# A nanobody against a DUF3006 domain-containing protein

Our target was a DUF3006 domain-containing protein from Cystobacterineae.

Target sequence: MIAVIDQLDDDWAVLSTEDGEVRRVPRSALPARAREGDAVELDTMQLDPAATERLRSEIAAARARARKKSEPPGDL

Starting nanobody: QVQLQESGGGLVQAGGSLRLSCAVSGISVSRIFVYWYRQAPGKQRELVAIIMGLDVTWYADSAKGRFTISRDNTKNTVYLQMDNLKPEDTAVYYCNAQYLRGEYWGQGTQVTVSS

The predicted pose of the binder on its target:
């Protein structure tokens, strides 16, 4: 199961799954190089760079479709 | 509905061992993180151990090398094996889980370690 690091401070991390669950873990439960926006595999608690890139690409594609339908200043 | 129930606490002499259980109903333990907290009288609740994904665990410094968290998916139960117990381990032990937007706690089990 993939989660994204939504918030990361010196003590705690907040992870969000794609089905909307939230998990809080100590910062030390994650690799030292972890940053907000990184995807984490919850079975291993390791970063998943391919999932991180895939999620970034999916968000960018969704935003491009929304912008194509309306002018940015008058959208939404 | 998600429910958690701790058991296995009791009175034990220093150097002894106990195994706590957290029985979970309403959701599979394989789908959630399960936390063990403890709270001694007059102290703040502290995190002791977490079981996350498959075979991934985390321990507070006070528990490392003495405590082992595990789960049995067939019994839907998480265990905390506590070895080499010390008087400072005396506390009420709680299991905790977060599921969807809810937070669930057991009622706690008392562990008392005598000299």
């Amino acid at each position: 199961m993939i989660a994204v690091i939504d918030q990361l401070d010196d003590d705690w991390a907040v992870l969000s799954t794609e089905d909307g669950e939230v998990r809080r873990v100590p910062r030390s439960a994650l690799p030292a190089r972890a940053r907000e926006g990184d995807a984490v595999e919850l079975d291993t608690m390791q970063l998943d760079p391919a999932a991180t890139e895939r999620l970034r690409s999916e968000i960018a594609a969704a935003r491009a479709r929304a912008r194509k339908k309306s002018e940015p200043p008058g959208d939404l | 509905q998600v429910q958690l129930q701790e058991s296995g606490g009791g009175l034990v002499q220093a150097g002894g061992s106990l195994r706590l259980s957290c029985a979970v109903s309403g959701i599979s333990v394989s789908r959630i993180f399960v936390y063990w907290y403890r709270q001694a009288p007059g102290k703040q609740r502290e995190l002791v151990a977490i079981i996350m994904g498959l075979d991934v665990t985390w321990y507070a410094d006070s528990a490392k090398g003495r405590f082992t968290i595990s789960r049995d998916n067939t019994k839907n139960t998480v265990y905390l094996q506590m070895d080499n117990l010390k008087p400072e381990d005396t506390a009420v032990y709680y299991c905790n889980a977060q599921y969807l937007r809810g937070e669930y706690w057991g009622q706690g089990t008392q562990v008392t370690v005598s000299s």

Every structure and binding outcome here was predicted by computer, and none was measured in an experiment.

## CDR3 and the edge of CDR2

Let's begin with Leu100Ala, in the binder's CDR3, numbering sequentially along the chain. The leucine only grazed target Glu21. Predicted engagement of the target intensified, and this became the working design. Alanine grazed Glu21 too, so the contacts did not explain the gain.

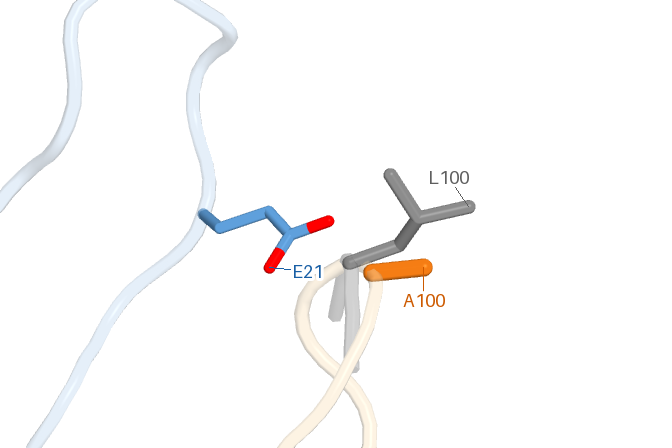
Leu100Ala beside target Glu21, with the old side chain gray, the new one orange and the target's residues blue. Dashes in these pictures mark polar contacts in a single prediction; the discussion ignores those that don't recur across predictions.

The next design combined Leu54Arg, Trp58Tyr, Tyr99Asn and Ala100Arg. In CDR2, Leu54 lay against target Asp43, their backbones hydrogen-bonded, while Trp58 covered target Pro26 and Ala29 and hydrogen-bonded to target Ser28. Tyr99 rested on target Glu21, which Ala100 brushed. Predicted engagement was comparable to that of the working design, which stayed. Both CDR2 hydrogen bonds disappeared and Asn99 hardly reached Glu21, but Arg100 lay against Glu21, bonded to it through its own backbone, and bonded to the backbone of target Asp19. Gains and losses may have cancelled.

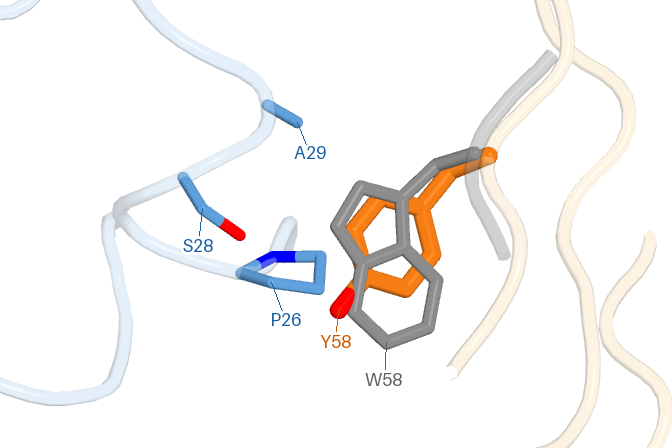
Trp58Tyr with target Pro26, Ser28 and Ala29.

What about Trp58Tyr alone, changing only the ring over target Pro26, Ser28 and Ala29? With this mutation, predicted binding went down sharply. Tyrosine kept just the Pro26 contact, and the binder's framework residue Leu47 came off target Trp12. The smaller ring probably could not span this patch, a shortfall that the accompanying mutations may have offset in the previous design.

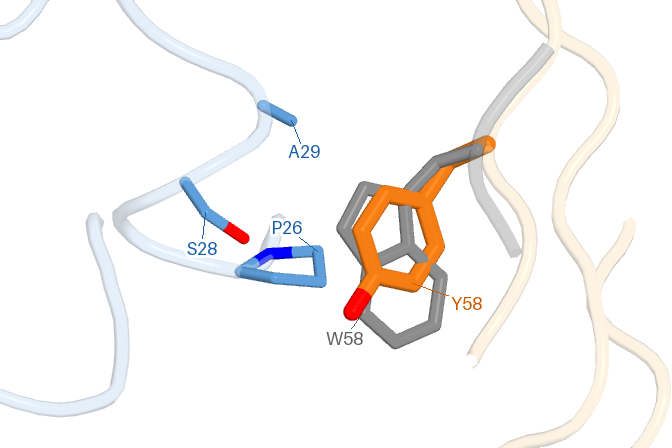
Trp58Tyr on its own, beside target Pro26, Ser28 and Ala29.

## The loops along the target's strands

Then came Ile32Glu, Phe33Asp, Met52Tyr and Gln98Leu. In CDR1, Ile32 grazed target Arg23, and Phe33 nestled among target Arg23, Val25, Leu42 and Met45. Met52 also touched Met45, and Gln98 hydrogen-bonded to the backbone of target Arg24. Modelled engagement waned greatly, and the binder could not be placed reliably. A charged aspartate in a largely greasy site was a plausible culprit, though no mutation was isolated.

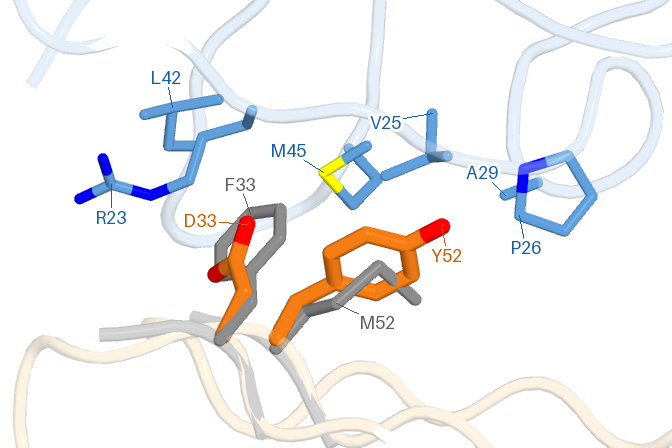
Phe33Asp and Met52Tyr laid onto the earlier pose, near target Arg23, Val25, Leu42 and Met45.

Back in CDR3, Arg101Tyr replaced an arginine that hydrogen-bonded to the backbone of target Gly20. The computed effect on engagement was negligible, and the working design stood. Tyrosine found no lasting contact, and binder Tyr99 left target Glu21, suggesting that these contacts contributed little.

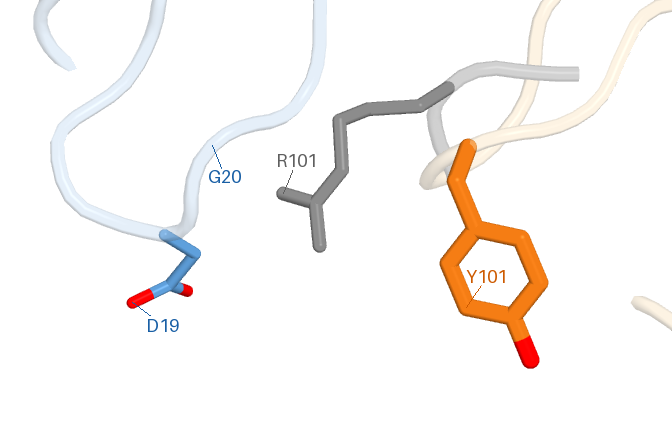
Arg101Tyr with target Asp19 and Gly20.

Next door, Ala100Lys put a long, positive side chain where alanine had brushed target Glu21. Predicted binding went up, and the working design now carried Lys100. The lysine only skimmed target Glu21 and Val22, while binder Tyr99 again left Glu21. Attraction to this acidic stretch might have helped, but no salt bridge appeared to support that idea.

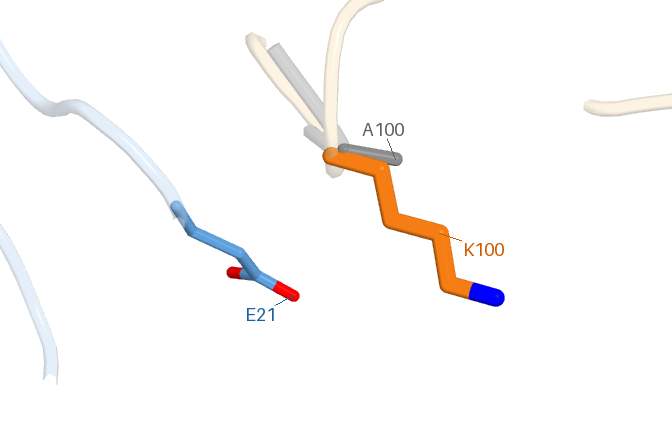
Ala100Lys with target Glu21.

The following design carried Phe33Tyr, Gly53Asp, Val56Ala and Tyr99Leu. Phe33 occupied its hydrophobic site, Gly53 grazed target Leu42 and Asp43, Val56 leaned on target Thr44 and Met45, and Tyr99 had no regular partner. Predicted engagement fell steeply, leaving no trustworthy arrangement of the complex. A buried hydroxyl, an acid beside Asp43 or the loss of valine's bulk could each have contributed.

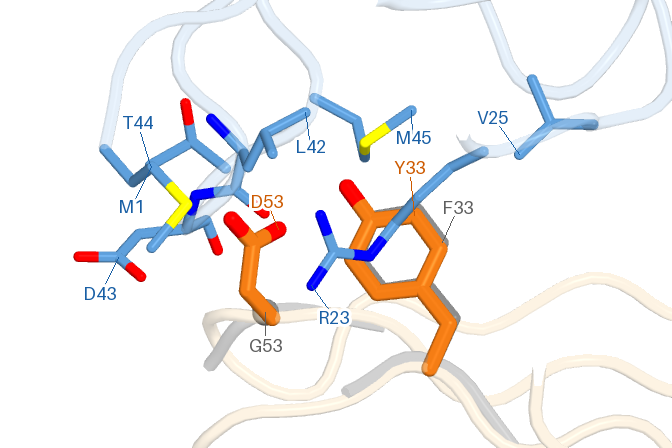
Phe33Tyr and Gly53Asp overlaid on the earlier pose, with target Arg23, Val25, Leu42, Asp43 and Met45.

Now consider Tyr35His, Met52Leu, Gly53Arg and Tyr99Met. Tyr35 hydrogen-bonded to the backbone of target Arg24, Met52 rested on target Met45, Gly53 skirted target Leu42 and Asp43, and Tyr99 remained unengaged. Computed engagement was far below that of the working design. No dependable pose emerged. Histidine may have been too short for tyrosine's bond, or arginine too large for glycine's place.

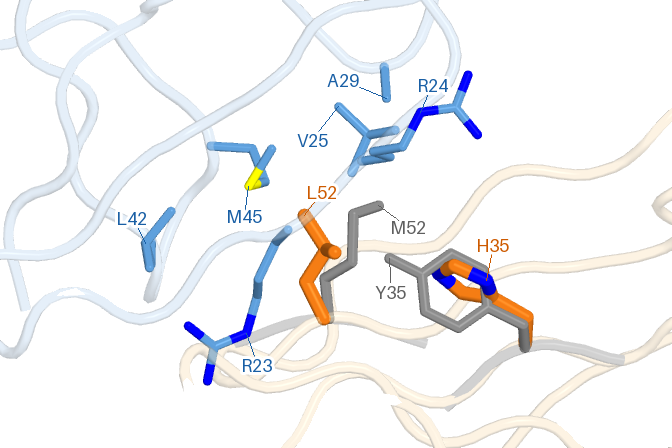
Met52Leu and Tyr35His laid onto the earlier pose, with target Arg24, Val25, Ala29 and Met45.

## CDR2 and the target's Asp43 loop

Leu54Thr changed the residue that lay against target Asp43 and paired with its backbone. With threonine there, predicted binding stayed flat, and the working design kept leucine. The packing vanished but the backbone hydrogen bond survived, so leucine's side chain seemed dispensable.

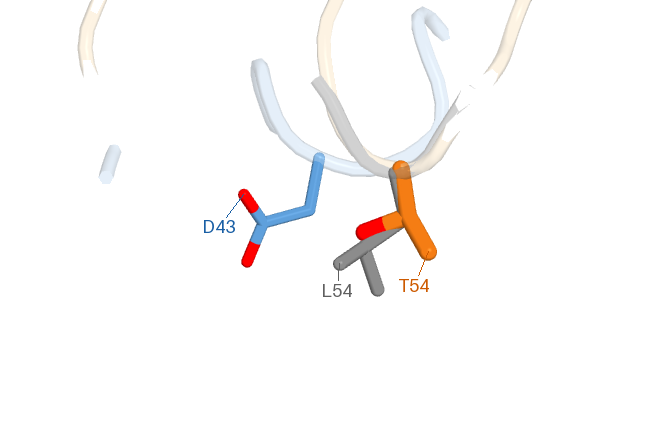
Leu54Thr with target Asp43.

Another design joined Ile32Leu, Val56Gly, Trp58Tyr and Lys100Leu. Ile32 had no consistent contact. On the target, Val56 met Thr44 and Met45, Trp58 met Pro26, Ser28 and Ala29, and Lys100 skimmed Glu21 and Val22. Modelled engagement waned severely, and the binder's position became uncertain. Trp58Tyr had already been costly alone, and removing valine's side chain may have added to the damage.

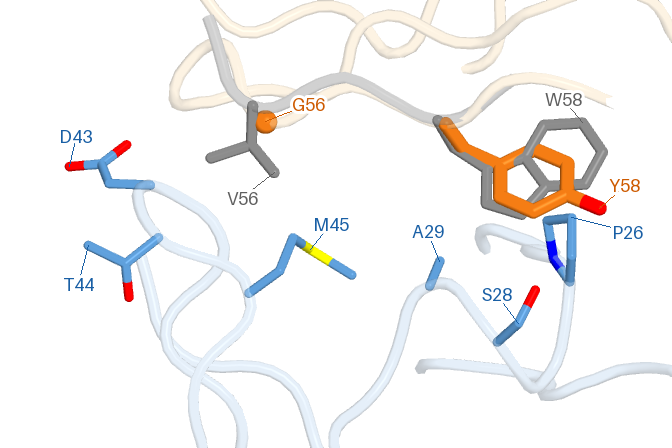
Trp58Tyr and Val56Gly overlaid on the earlier pose, with target Pro26, Ser28, Ala29, Thr44 and Met45.

Next were Phe33Val, Tyr35Asn, Leu54Met and Val56Leu. The original aromatics met target Arg23 through Val25, with Phe33 also reaching Leu42 and Met45, while Leu54 and Val56 lined target Asp43 through Met45. The predicted effect was a large reduction in engagement. There was no reliable complex to inspect, but shrinking both aromatics plausibly left the interface poorly filled.

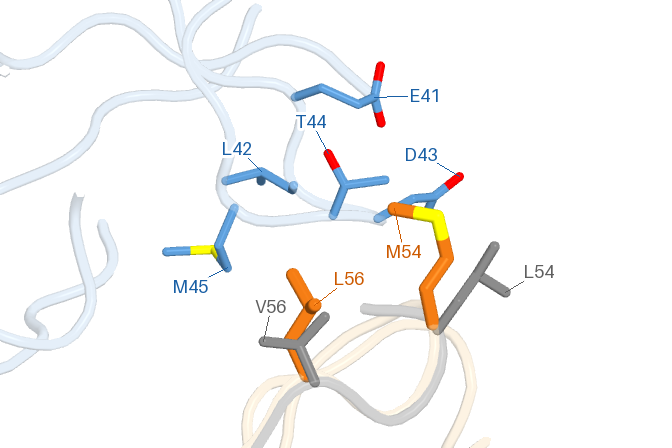
Leu54Met and Val56Leu laid onto the earlier pose, beside target Glu41 through Met45.

Leu54Tyr then put a ring in place of the leucine at target Asp43. With this mutation, expected binding went far down. Tyrosine still lay against Asp43, but the backbone hydrogen bond was gone, perhaps because the ring displaced the loop. Arg54 had lost that bond without an overall penalty, although that design had gained bonds in CDR3.

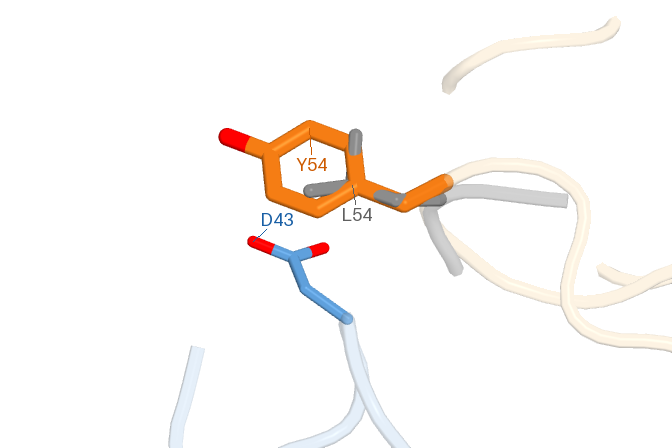
Leu54Tyr with target Asp43.

## CDR1 and its neighbours across the interface

Phe33Trp enlarged the ring sitting among target Arg23, Val25, Leu42 and Met45. Predicted engagement by this variant weakened greatly. Tryptophan kept the same partners, but look at CDR2: Leu54 lost its backbone bond to target Asp43, and Val56 came off target Met45. The larger ring apparently fitted at the neighbouring loop's expense.

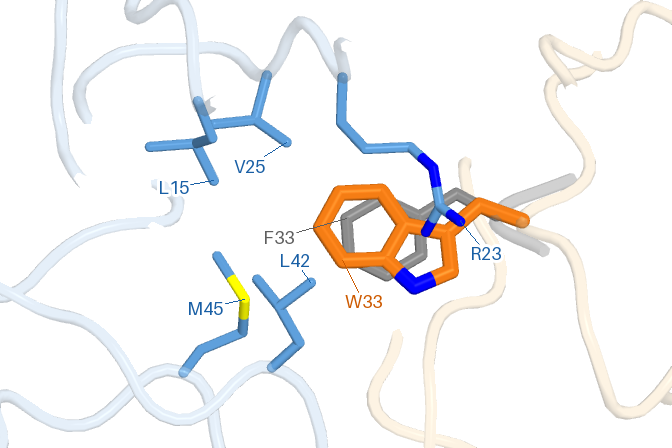
Phe33Trp with target Leu15, Arg23, Val25, Leu42 and Met45.

Arg31Glu, Phe33Ile, Ile50Tyr and Leu54Lys arrived together. Arg31 had no stable contact in the working design, Phe33 filled its usual site, Ile50 touched target Pro26, and Leu54 paired with target Asp43. Computed engagement was greatly reduced, with no convincing placement of the binder. Losing the flat ring or crowding Pro26 were possible causes that this design could not separate.

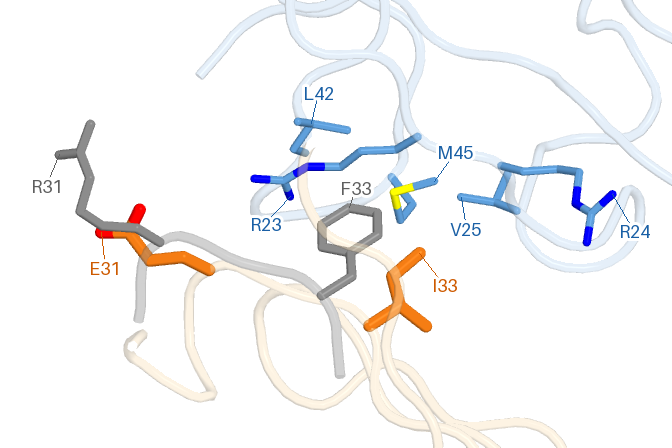
Phe33Ile and Arg31Glu with target Arg23, Arg24, Val25, Leu42 and Met45.

Gln98Glu exchanged an amide for an acid at a CDR3 position that by now only brushed target Val22, Arg23 and Arg24. Predicted binding dropped steeply, and the pose was unresolved. You might have expected the arginines to welcome an acid. But glutamine had earlier bonded to the backbone of Arg24, and glutamate may have been costly to bury there, with no side-chain hydrogen to donate.

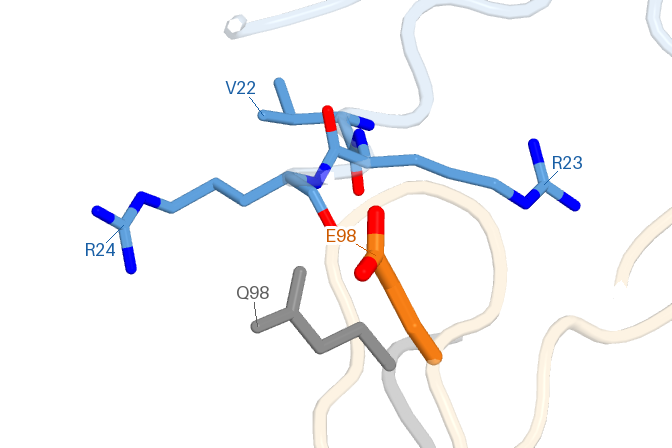
Gln98Glu overlaid on the earlier pose, with target Val22, Arg23 and Arg24.

The next design combined Ser28Ala, Ile32Leu, Leu54Lys and Lys100Leu. The binder's own Ser28 and Ile32 made no persistent contact, Leu54 paired with target Asp43, and Lys100 skimmed target Glu21 and Val22. Modelled engagement intensified, and all four mutations entered the working design.

Ala28 and Leu32 still had no regular partners. Lys54 preserved both the packing and the backbone bond at Asp43, placing a positive residue by an acidic one. Leu100, the starting residue restored, now settled against Glu21, and binder Tyr35 regained packing against target Arg24. Charge matching or a subtle repositioning of the loops may have helped, but no single mutation could be credited.

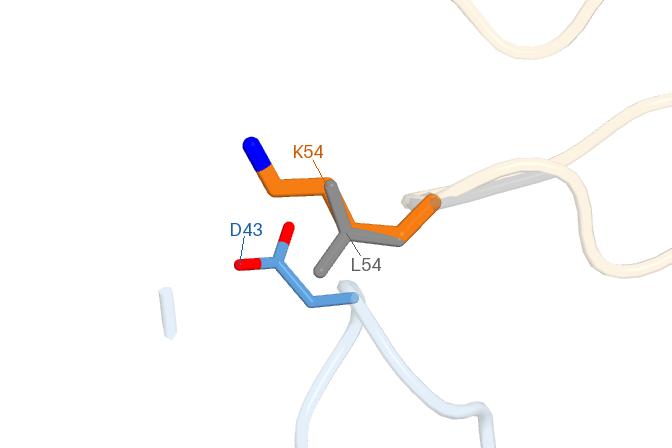
Leu54Lys with target Asp43.

Arg31Tyr changed a residue whose backbone now hydrogen-bonded to target Arg23. Predicted engagement was comparable to that of the working design, which kept arginine. Tyrosine made the same bond, presumably because it did not depend on the side chain.

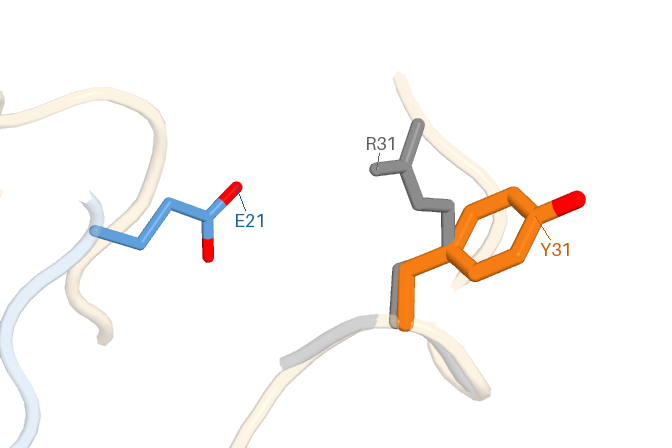
Arg31Tyr with target Glu21.

Tyr35Asp replaced the ring that lay against target Arg24 and hydrogen-bonded to its backbone. With aspartate, expected binding went down sharply, and no pose could be trusted. The short acid probably could neither reach that backbone nor replace the ring's surface, despite the nearby positive charge.

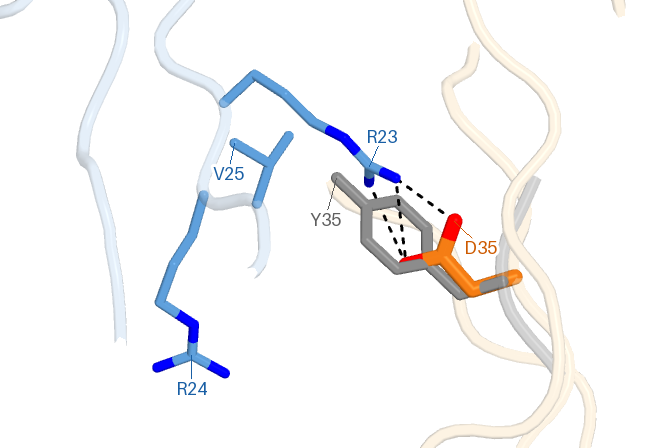
Tyr35Asp laid onto the earlier pose, with target Arg23, Arg24 and Val25.

Arg31Tyr, Phe33Trp, Ile50Trp and Gln98Tyr formed another design. Arg31 bonded to target Arg23, Phe33 sat in its hydrophobic site, Ile50 met target Pro26, and Gln98 grazed target Val22 through Arg24. Predicted engagement waned greatly, and the binder had no well-defined position. Phe33Trp had been damaging alone, and the other large rings may have worsened the crowding.

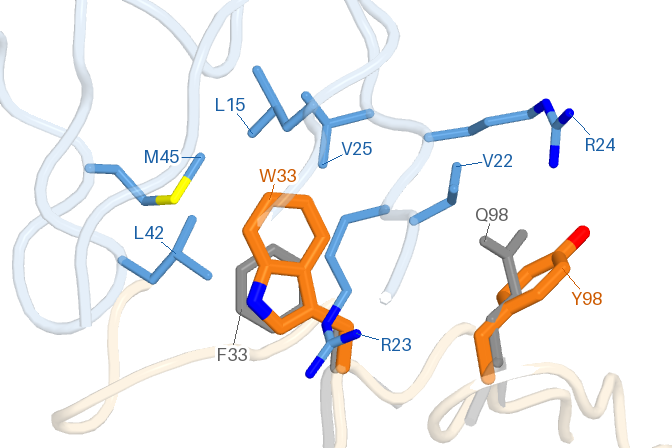
Phe33Trp and Gln98Tyr overlaid on the earlier pose, with target Val22 through Val25, Leu42 and Met45.

## The whole interface

The best design overall was the one made with Ser28Ala, Ile32Leu, Leu54Lys and Lys100Leu. Because position 100 had returned to leucine, only the first three distinguished it from the start. It was predicted to bind far better than the starting nanobody, with a confidently modelled interface.

Final nanobody: QVQLQESGGGLVQAGGSLRLSCAVSGIAVSRLFVYWYRQAPGKQRELVAIIMGKDVTWYADSAKGRFTISRDNTKNTVYLQMDNLKPEDTAVYYCNAQYLRGEYWGQGTQVTVSS

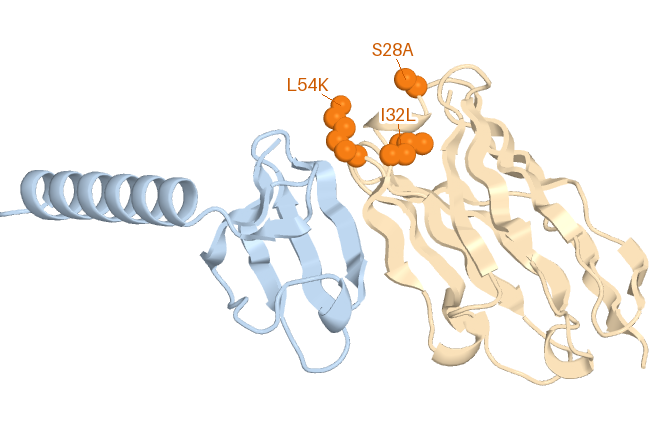
The final complex, with the target pale blue, the binder pale orange and the side chains that differ from the start as orange spheres.

So what did this target want from a binder? The predictions favored aromatics of particular sizes: Phe33 among target Arg23, Val25, Leu42 and Met45, Tyr35 at target Arg24, and Trp58 across target Pro26, Ser28 and Ala29. Around them, the binder's hydrophobic Leu47, Ile50, Met52 and Val56 covered target Trp12, Pro26, Ala29, Thr44 and Met45, although none was changed alone.

At binder position 54, the predictions favored residues that preserved the backbone bond to target Asp43, as leucine, threonine and lysine did. At 98 they preferred neutral glutamine to glutamate. Positions 31 and 101 tolerated tyrosine, and the preference at 100 seemed to depend on the surrounding sequence.

The things to avoid were a larger ring at binder position 33, a smaller one at 58 without compensation, tyrosine at 54, and acids at 35 or 98, even with target arginines close by. Above all, the predictions favored keeping the snug aromatic core and its hydrogen bonds intact while varying the residues around it.